Biochemist: The surface this antibody Fv covers is a patch of strands and neighbouring loops on its target, a T9SS type A sorting domain-containing protein from Psychroserpens. Our sequence may be just one domain of that protein.

The target is: MTYNGLINLLTLNSPRPIDTIEVFNMLGQRIIGVDSQNTIQNIDMSNVQSGAYIVMVSIGDQTKAIRVIKQ

The starting antibody is: VH: QVQLQQSGAEVKKPGESLKISCKGSGYFFAAAFYGWVRQMPGKGLEWMGIIDGLDSETRYSPSFQGQVTISADKSISTAYMQWSSLKASDTAMYYCARAIPTIPGYSSGFSHLLIDIWGQGTMVTVSS VL: DIQMTQSPSTLSASVGDRVTITCRASQSISNYLAWYQQKPGKAPKLLIYQASTLQSGVPSRFSGSESGTEFTLTISSLQPDDFATYYCQQYDSLPQTFGQGTKLEIK

Structure prediction before any mutation:
């Protein structure tokens, strides 16, 4: 998985099609939810406040968590 | 309210074990890191080590490597520090502290972590 | 390890004075420098990070600056609430290290 938060765009790249992406803020609130069928999925972060976020990525029955920092 | 609540003061004898806790509330525990800082009576602050709240990876100060164990249980939003055998020289105030990454983009683990919130401290007294 | 040398160890000043506390790093730490205030019996509180950025809720009389490896905390008009011990801390590399502290006493 790769992420670039420097340009207000979260790009997720996976070897298998991504089912869902959820972005949680530091309060544990889900601020973004996206259904996908793509191996590369972009998420617009331009309206997201600066700070730390947890991105939950679901692929099949697997879920992975990634920490990302928005500028 | 973002808070770190530490376990209460301890009075121990040399050679005894101890595990102290630090519970985070009011935020997503896994999003942050948890450092431990020692303050000996009348002295300054000493960074002991840190744990990643997401994956439980740890880093220790060389001065404390092998002397304490830092751990976390994210299911109950709690970080721990544990001694297997206390010494009288371990008498001190122990703070847990929340640290947040400050470098934008993909986190590279323990790079540039800013302590922004402190627990109230746990006084540990070890006397023979 | 990066040594942080803080001066002075003790500083006495009157309400209304401008006060400066200095912290010097033993090598470059870029701007990864924080300042903390600690009152007796209390946990430290973050004042400034990135050498000069004021933490939310901290009074604007506090400011920070840097020149090379030398960092300063300035209180522009000292208030009674500012009686405390101040620590600098580098967070550029592990282990993170603190200065030894400056006790600010109000006359």
């Amino acid at each position: 998985m790769t992420y670039n938060g420097l340009i207000n765009l979260l790009t997720l790249n996976s070897p298998r099609p991504i089912d869902t992406i959820e972005v949680f803020n530091m309060l544990g609130q889900r601020i973004i939810g996206v259904d996908s069928q793509n191996t590369i999925q972009n998420i617009d972060m331009s309206n997201v406040q600066s700070g730390a976020y947890i991105v939950m990525v679901s692929i099949g029955d697997q879920t992975k968590a990634i920490r990302v920092i928005k500028q | 309210q973002v808070q770190l609540q530490q376990s209460g003061a301890e009075v121990k004898k040399p050679g005894e074990s101890l595990k102290i806790s630090c519970k985070g509330s009011g935020y997503f525990f896994a999003a942050a890191f948890y450092g431990w800082v020692r303050q000996m009576p009348g002295k300054g602050l000493e960074w002991m080590g840190i744990i990643d709240g997401l994956d439980s990876e740890t880093r220790y100060s060389p001065s404390f490597q092998g002397q304490v164990t830092i751990s976390a249980d994210k299911s109950i939003s709690t970080a721990y520090m544990q001694w297997s055998s206390l010494k009288a020289s371990d008498t001190a105030m122990y703070y847990c502290a929340r640290a947040i990454p400050t470098i934008p983009g993909y986190s590279s683990g323990f790079s540039h972590l800013l302590i922004d919130i402190w627990g109230q401290g746990t006084m540990v007294t070890v006397s023979s | 390890d990066i040594q942080m040398t803080q001066s002075p160890s003790t500083l006495s000043a009157s309400v209304g004075d401008r006060v400066t506390i200095t912290c010097r790093a033993s090598q470059s730490i870029s701007n990864y420098l924080a300042w903390y205030q600690q009152k007796p019996g209390k946990a430290p509180k973050l004042l400034i990070y990135q050498a000069s950025t004021l933490q939310s809720g901290v009074p604007s009389r506090f400011s920070g600056s840097e020149s090379g490896t030398e960092f300063t905390l300035t209180i522009s008009s000292l208030q009674p609430d500012d009686f405390a011990t101040y620590y600098c801390q580098q967070y550029d590399s592990l282990p993170q290290t603190f200065g030894q502290g400056t006790k600010l006493e109000i006359k």

Structural biologist: All structures and outcomes here are computed predictions, and none is measured. H: and L: mark the antibody's heavy and light chains, numbered sequentially, and residues without a prefix belong to the target. CDR-H1 lies against F24, M26, G28 and I54 and reaches R67. CDR-H2 meets I54, A65 and R67, while CDR-H3 runs along the stretch from I66 to Q71. Each trial is compared with the parent, the best design up to that point.

Biochemist: The first trial is I to L at position H:103, a CDR-H3 residue that only grazes I69. Is the variant predicted to bind less or more avidly than the parent?

Structural biologist: About equally avidly, so the parent stays. H:L103 also just grazes I69. With so little contact, rearranging the branches of a hydrophobic side chain probably matters little.

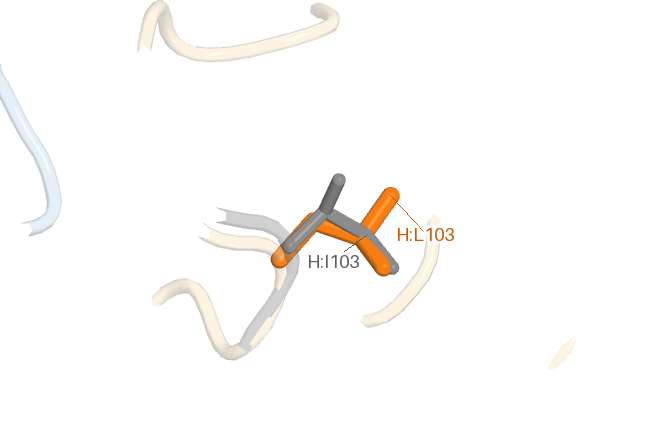
I to L at position H:103, with no target residue near enough to draw; close-ups show old side chains in gray, new ones in orange and target residues in blue. These views use one predicted model apiece and draw its polar contacts as dashes; the text counts only contacts that most of the models share.

Biochemist: Take A to R at position H:32 together with G to R at position H:105. In CDR-H1, H:A32 brushes M26 and R67; in CDR-H3, H:G105 makes a backbone-to-backbone hydrogen bond with I69. Does the pair make the association less stable?

Structural biologist: Yes, it is predicted to be less stable. The variant has no reliable pose, so I can't describe new contacts. Extra bulk and positive charge near R67 may be unwelcome, but either mutation could be responsible.

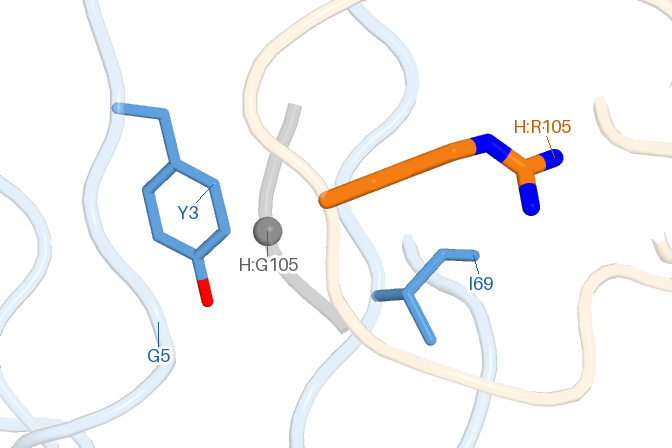
G to R at position H:105, overlaid on the parent's pose, with target Y3, G5 and I69.

Biochemist: H:T102, in CDR-H3, has no consistent contact with the target. Gain, loss or no change from T to V at position H:102?

Structural biologist: A predicted loss, with the complex left uncertain. The contacts don't explain it. Valine replaces threonine's hydroxyl with a methyl, so perhaps that hydroxyl helps shape the loop.

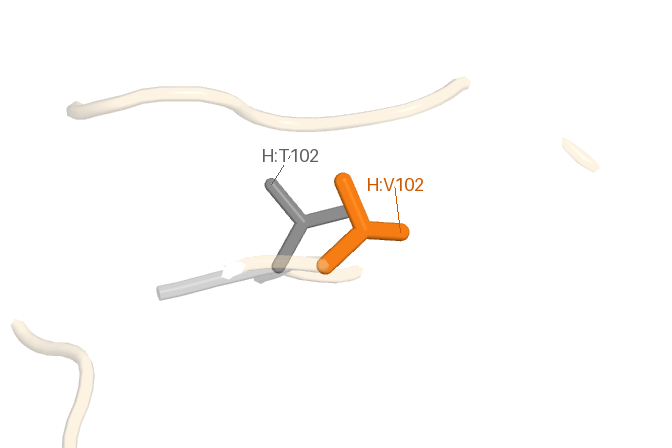
T to V at position H:102, overlaid on the parent's pose, with no target residue within drawing range.

Biochemist: Consider G to F at position H:105 with Y to F at position H:106. The glycine has that backbone bond to I69, and the tyrosine rests against I66. Should this combination be avoided?

Structural biologist: Yes, predicted binding drops, and no convincing arrangement emerges. A ring in place of glycine could crowd the backbone pairing, though I can't separate that from the loss of the tyrosine hydroxyl.

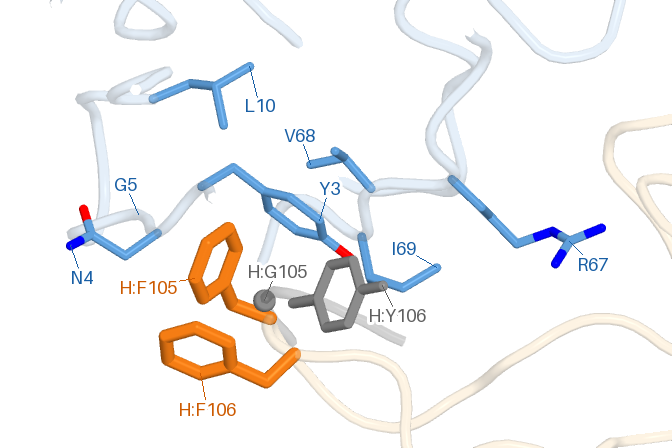
G to F at position H:105 and Y to F at position H:106, with target residues including Y3, R67, V68 and I69.

Biochemist: What about G to K at position H:105 alone, again replacing the residue that bonds to I69? Less or more avid than the parent?

Structural biologist: Less avid, by prediction, and again without a dependable pose. This time the position is isolated. Arginine, phenylalanine and lysine here all appear in poorer variants, which suggests that the loop needs glycine's small size or backbone freedom to approach I69.

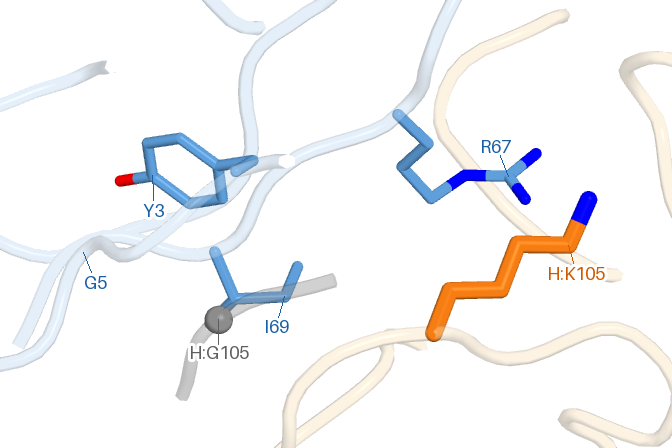
G to K at position H:105, overlaid on the parent's pose, with target Y3, G5, R67 and I69.

Biochemist: Does A to D at position H:32, where the alanine lightly touches M26 and R67, destabilize the association?

Structural biologist: Yes, the modelled association is less stable, and its geometry is unclear. A nearby arginine doesn't guarantee a salt bridge. Since variants with either charge here do worse, the site may simply suit a small, neutral residue.

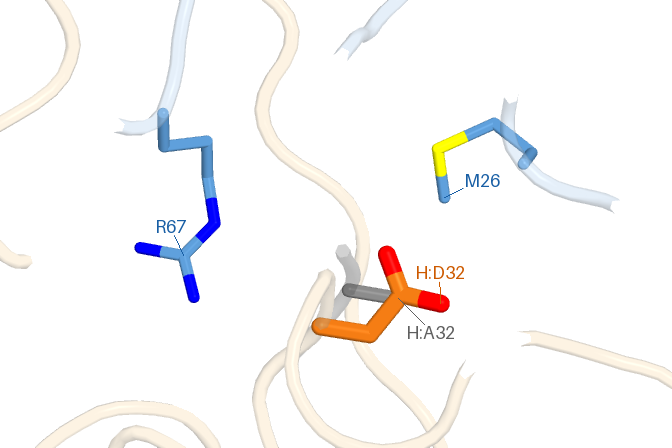
A to D at position H:32, with target M26 and R67.

Biochemist: Its neighbour H:A31 sits against M26 and I54 and has a backbone hydrogen bond to R67. Gain, loss or no change from A to D at position H:31?

Structural biologist: A computed loss, with no trustworthy placement on the target. Aspartate would probably have to shed water to sit against those hydrophobic side chains, which offer its charge nothing in return.

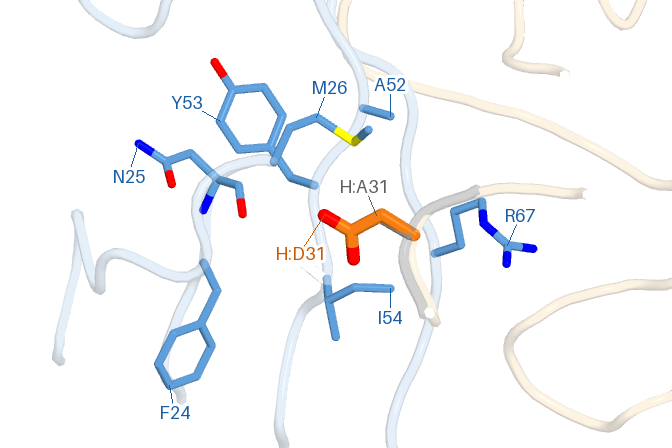
A to D at position H:31, overlaid on the parent's pose, with target residues including M26, A52, I54 and R67.

Biochemist: Another trial combines F to Y at position H:33 and L to R at position H:54. H:F33 leans on R67, while H:L54, in CDR-H2, contacts I54, A65 and R67. Is this pair one to avoid?

Structural biologist: Yes, binding is expected to fall, and the pose is unresolved. Arginine would put positive charge beside R67 and on a hydrophobic patch. That is a plausible cause, but the added tyrosine hydroxyl could also contribute.

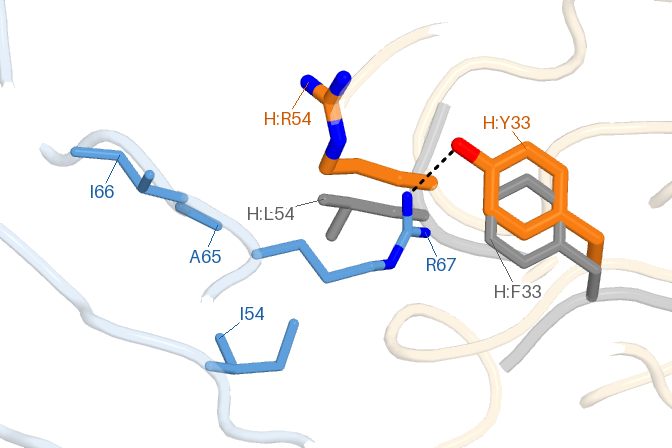
L to R at position H:54 and F to Y at position H:33, with target I54, A65, I66 and R67.

Biochemist: In CDR-H1, H:F28 lies against F24, M26, G28 and I54, and its backbone hydrogen-bonds to that of M26. With F to W at position H:28, is binding less or more avid?

Structural biologist: About equally avid in the prediction, so the parent is unchanged. H:W28 keeps the backbone bond and the contacts with F24, G28 and I54, but no longer packs against M26. The patch seems to accept a larger ring without rewarding it.

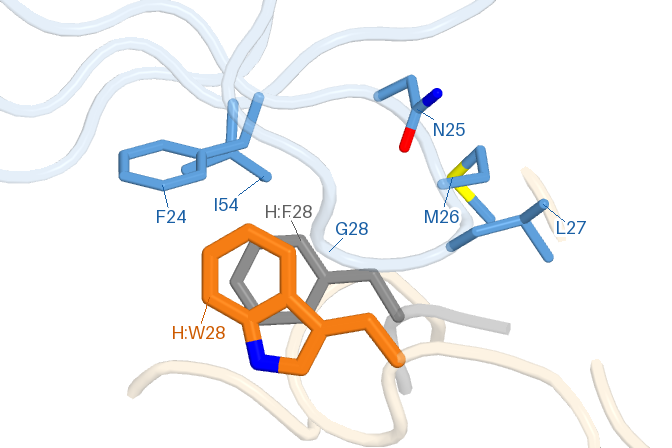
F to W at position H:28, with target residues including F24, M26, G28 and I54.

Biochemist: Back to the alanine that touches M26 and I54 and bonds to R67. Does A to V at position H:31 make the association less stable?

Structural biologist: No, it is predicted to become more stable, and this variant becomes the parent. H:V31 has the same partners and keeps the backbone bond. Its extra methyl groups probably fill the hydrophobic space more fully, without the charge that aspartate brings.

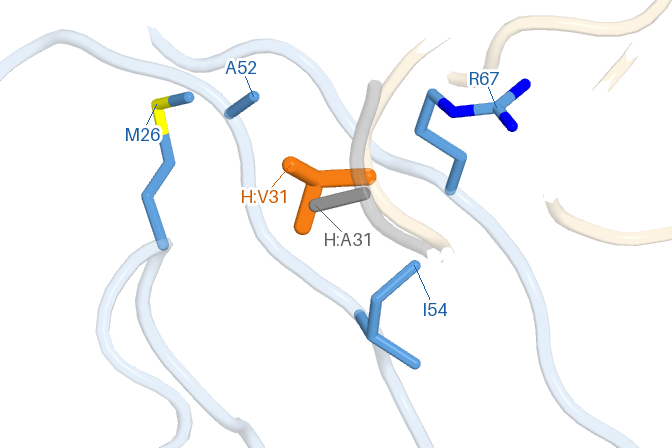
A to V at position H:31, with target M26, A52, I54 and R67.

Biochemist: H:Y27, also in CDR-H1, makes only glancing contact with M26 and L27. Gain, loss or no change from Y to D at position H:27?

Structural biologist: A predicted loss, leaving no clear binding mode. Such light contacts hardly account for it. The ring may support the CDR, or a charge may be poorly tolerated beside those hydrophobic residues.

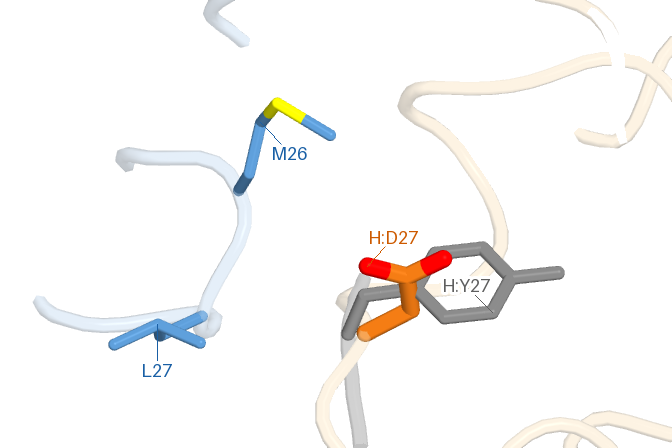
Y to D at position H:27, with target M26 and L27.

Biochemist: H:A30, in the same CDR, engages the target through a backbone hydrogen bond to R67. Should A to I at position H:30 be avoided?

Structural biologist: No, it boosts predicted binding, and it joins H:V31 in the new parent. H:I30 retains the bond and now packs against I54. The longer side chain likely helps by covering hydrophobic surface that alanine cannot reach.

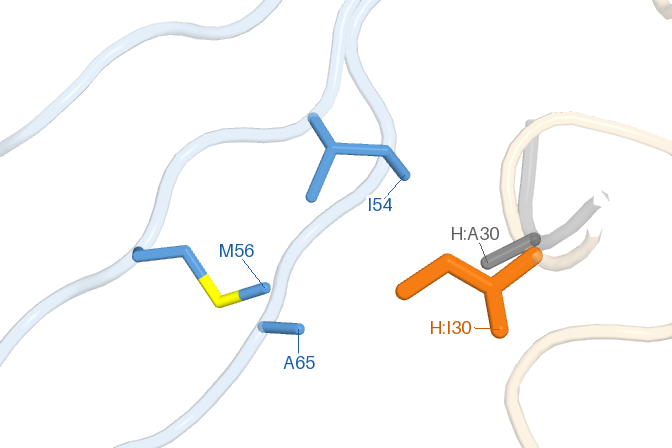
A to I at position H:30, with target I54, M56 and A65.

Biochemist: In this parent, H:V31 contacts A52 as well as M26 and I54, and still bonds to R67. Does the reversal, V to A at position H:31, bind less or more avidly?

Structural biologist: Less avidly, according to the prediction, so valine stays. Alanine keeps M26, I54 and the backbone bond but loses A52. That supports the space-filling explanation and suggests that valine still contributes with H:I30 beside it.

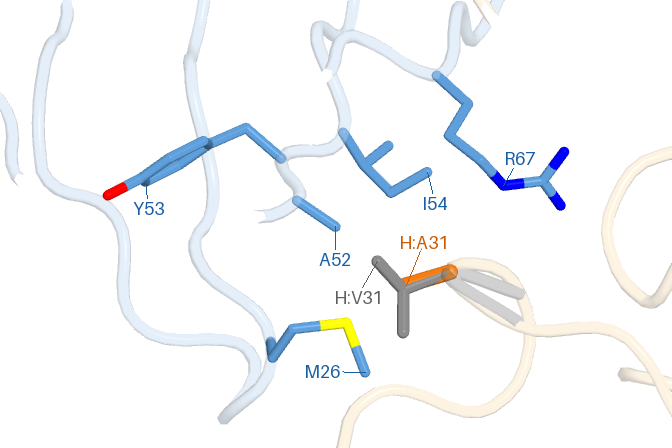
V to A at position H:31, with target M26, A52, Y53, I54 and R67.

Biochemist: H:D52, in CDR-H2, forms a salt bridge with R67. Does D to R at position H:52 weaken the association?

Structural biologist: Yes, the computed association is far less stable, with no credible pose. The mutation removes R67's negative partner and substitutes a bulky positive group, so lost attraction and added repulsion could both contribute.

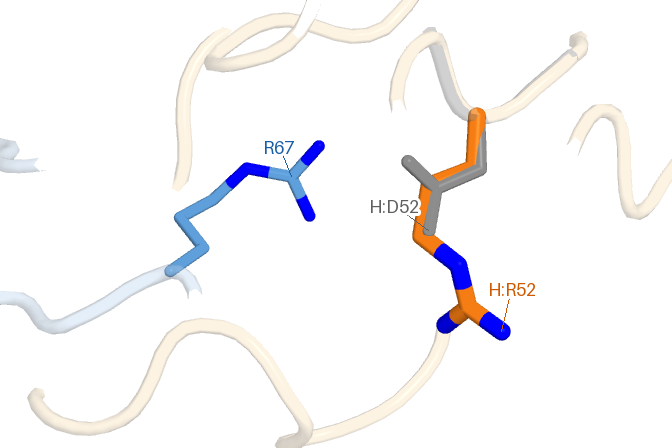
D to R at position H:52, overlaid on the parent's pose, with target R67.

Biochemist: H:F28 now rests on F24, G28 and I54, with its backbone bond to M26 intact. Gain, loss or no change from F to D at position H:28?

Structural biologist: A large predicted loss. H:D28 preserves the backbone bond, but the packing disappears. Since tryptophan is tolerated, I infer that this site needs hydrophobic bulk, which a short, charged side chain can't supply.

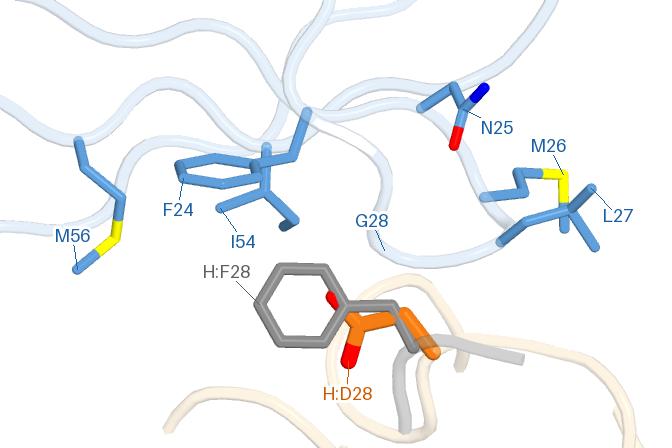
F to D at position H:28, with target residues including F24, M26, G28 and I54.

Biochemist: Returning to the aspartate paired with R67, should D to V at position H:52 be avoided?

Structural biologist: Yes, predicted binding drops sharply, and the antibody has no well-defined placement. Valine is small and uncharged, so repulsion isn't needed for a large loss. Both replacements remove the salt bridge, which is the likeliest shared cause.

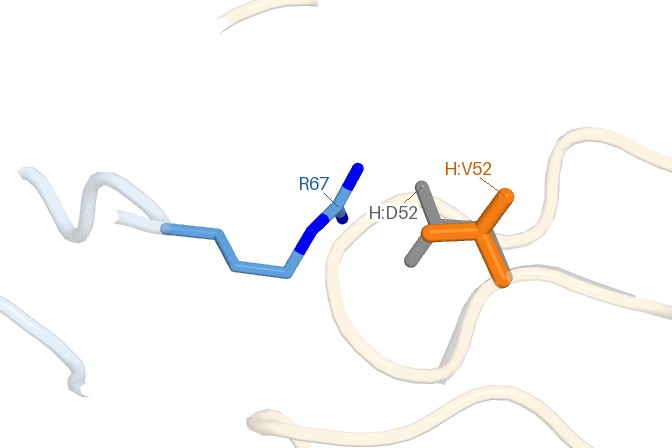
D to V at position H:52, with target R67.

Biochemist: H:P104, in CDR-H3, sits against Q71. Does P to L at position H:104 make binding less or more avid?

Structural biologist: Less avid, as modelled. H:L104 still touches Q71, but H:Y106 loses its contact with I66, and H:S107 loses the backbone-to-backbone hydrogen bond it makes with R67 in the parent. Proline restricts the backbone, so it probably holds these downstream residues in position.

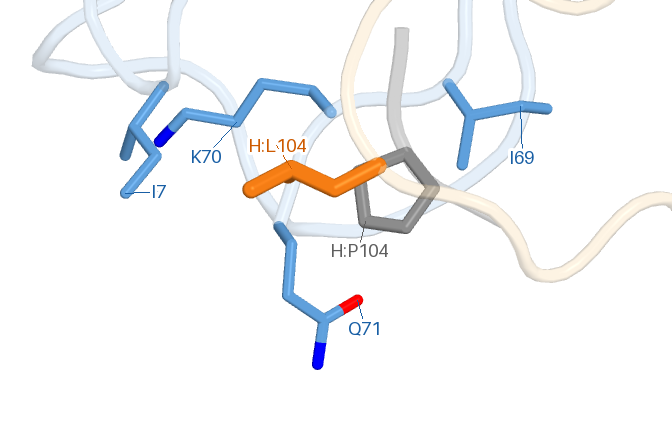
P to L at position H:104, with target I7, I69, K70 and Q71.

Biochemist: Take F to M at position H:28 with I to L at position H:100. The phenylalanine covers F24, G28 and I54 and bonds to the M26 backbone, while H:I100, in CDR-H3, only skims M26. Does the association become less stable?

Structural biologist: No, it is predicted to be more stable, and both mutations are kept. H:M28 preserves the phenylalanine's contacts, and H:L100 now packs against M26. Flexible methionine may fit the patch well, and leucine's branching may improve its reach, but neither mutation appears alone, so I can't assign the credit.

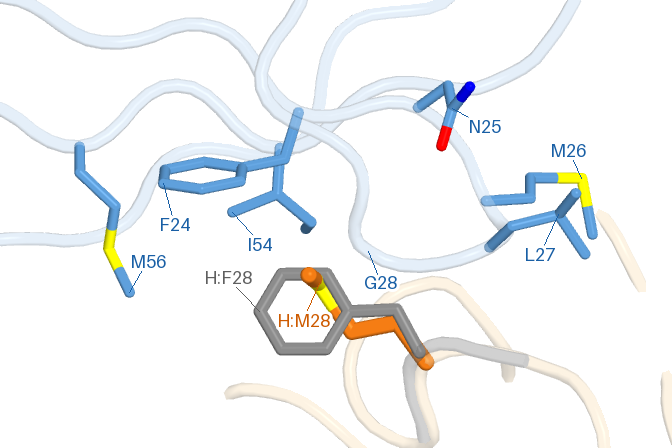
F to M at position H:28, with target residues including F24, M26, G28 and I54.

Biochemist: Which design comes out best overall?

Structural biologist: That one, carrying H:M28, H:I30, H:V31 and H:L100. Its predicted binding is far better than that of the starting design, although the modelled interface is only moderately certain.

Its sequence is: VH: QVQLQQSGAEVKKPGESLKISCKGSGYMFIVAFYGWVRQMPGKGLEWMGIIDGLDSETRYSPSFQGQVTISADKSISTAYMQWSSLKASDTAMYYCARALPTIPGYSSGFSHLLIDIWGQGTMVTVSS VL: DIQMTQSPSTLSASVGDRVTITCRASQSISNYLAWYQQKPGKAPKLLIYQASTLQSGVPSRFSGSESGTEFTLTISSLQPDDFATYYCQQYDSLPQTFGQGTKLEIK

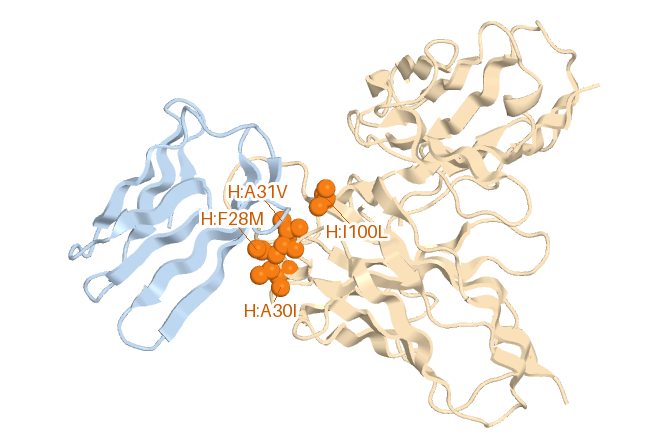
The whole final complex, with the target in pale blue, the antibody in pale orange and side chains that differ from the start as orange spheres.

Biochemist: So what does this target want from a binder?

Structural biologist: The predictions favor hydrophobic coverage of F24, M26, A52 and I54. That means a sizeable hydrophobic residue at H:28, isoleucine at H:30 and valine at H:31, with leucine at H:100 supported only alongside H:M28. They also favor a negative partner for R67, supplied by H:D52, with H:F33, H:L54 and H:P101 packed around that arginine.

Backbone hydrogen bonds tie H:28 to M26, H:30, H:31 and H:107 to R67, and H:105 to I69. In CDR-H3, the predictions favor keeping H:T102, H:P104 and H:G105, probably for loop shape, with H:Y106 resting on I66. They argue against aspartate at H:27, H:28, H:31 or H:32, bulky residues at H:105 and, especially, giving up the salt bridge to R67.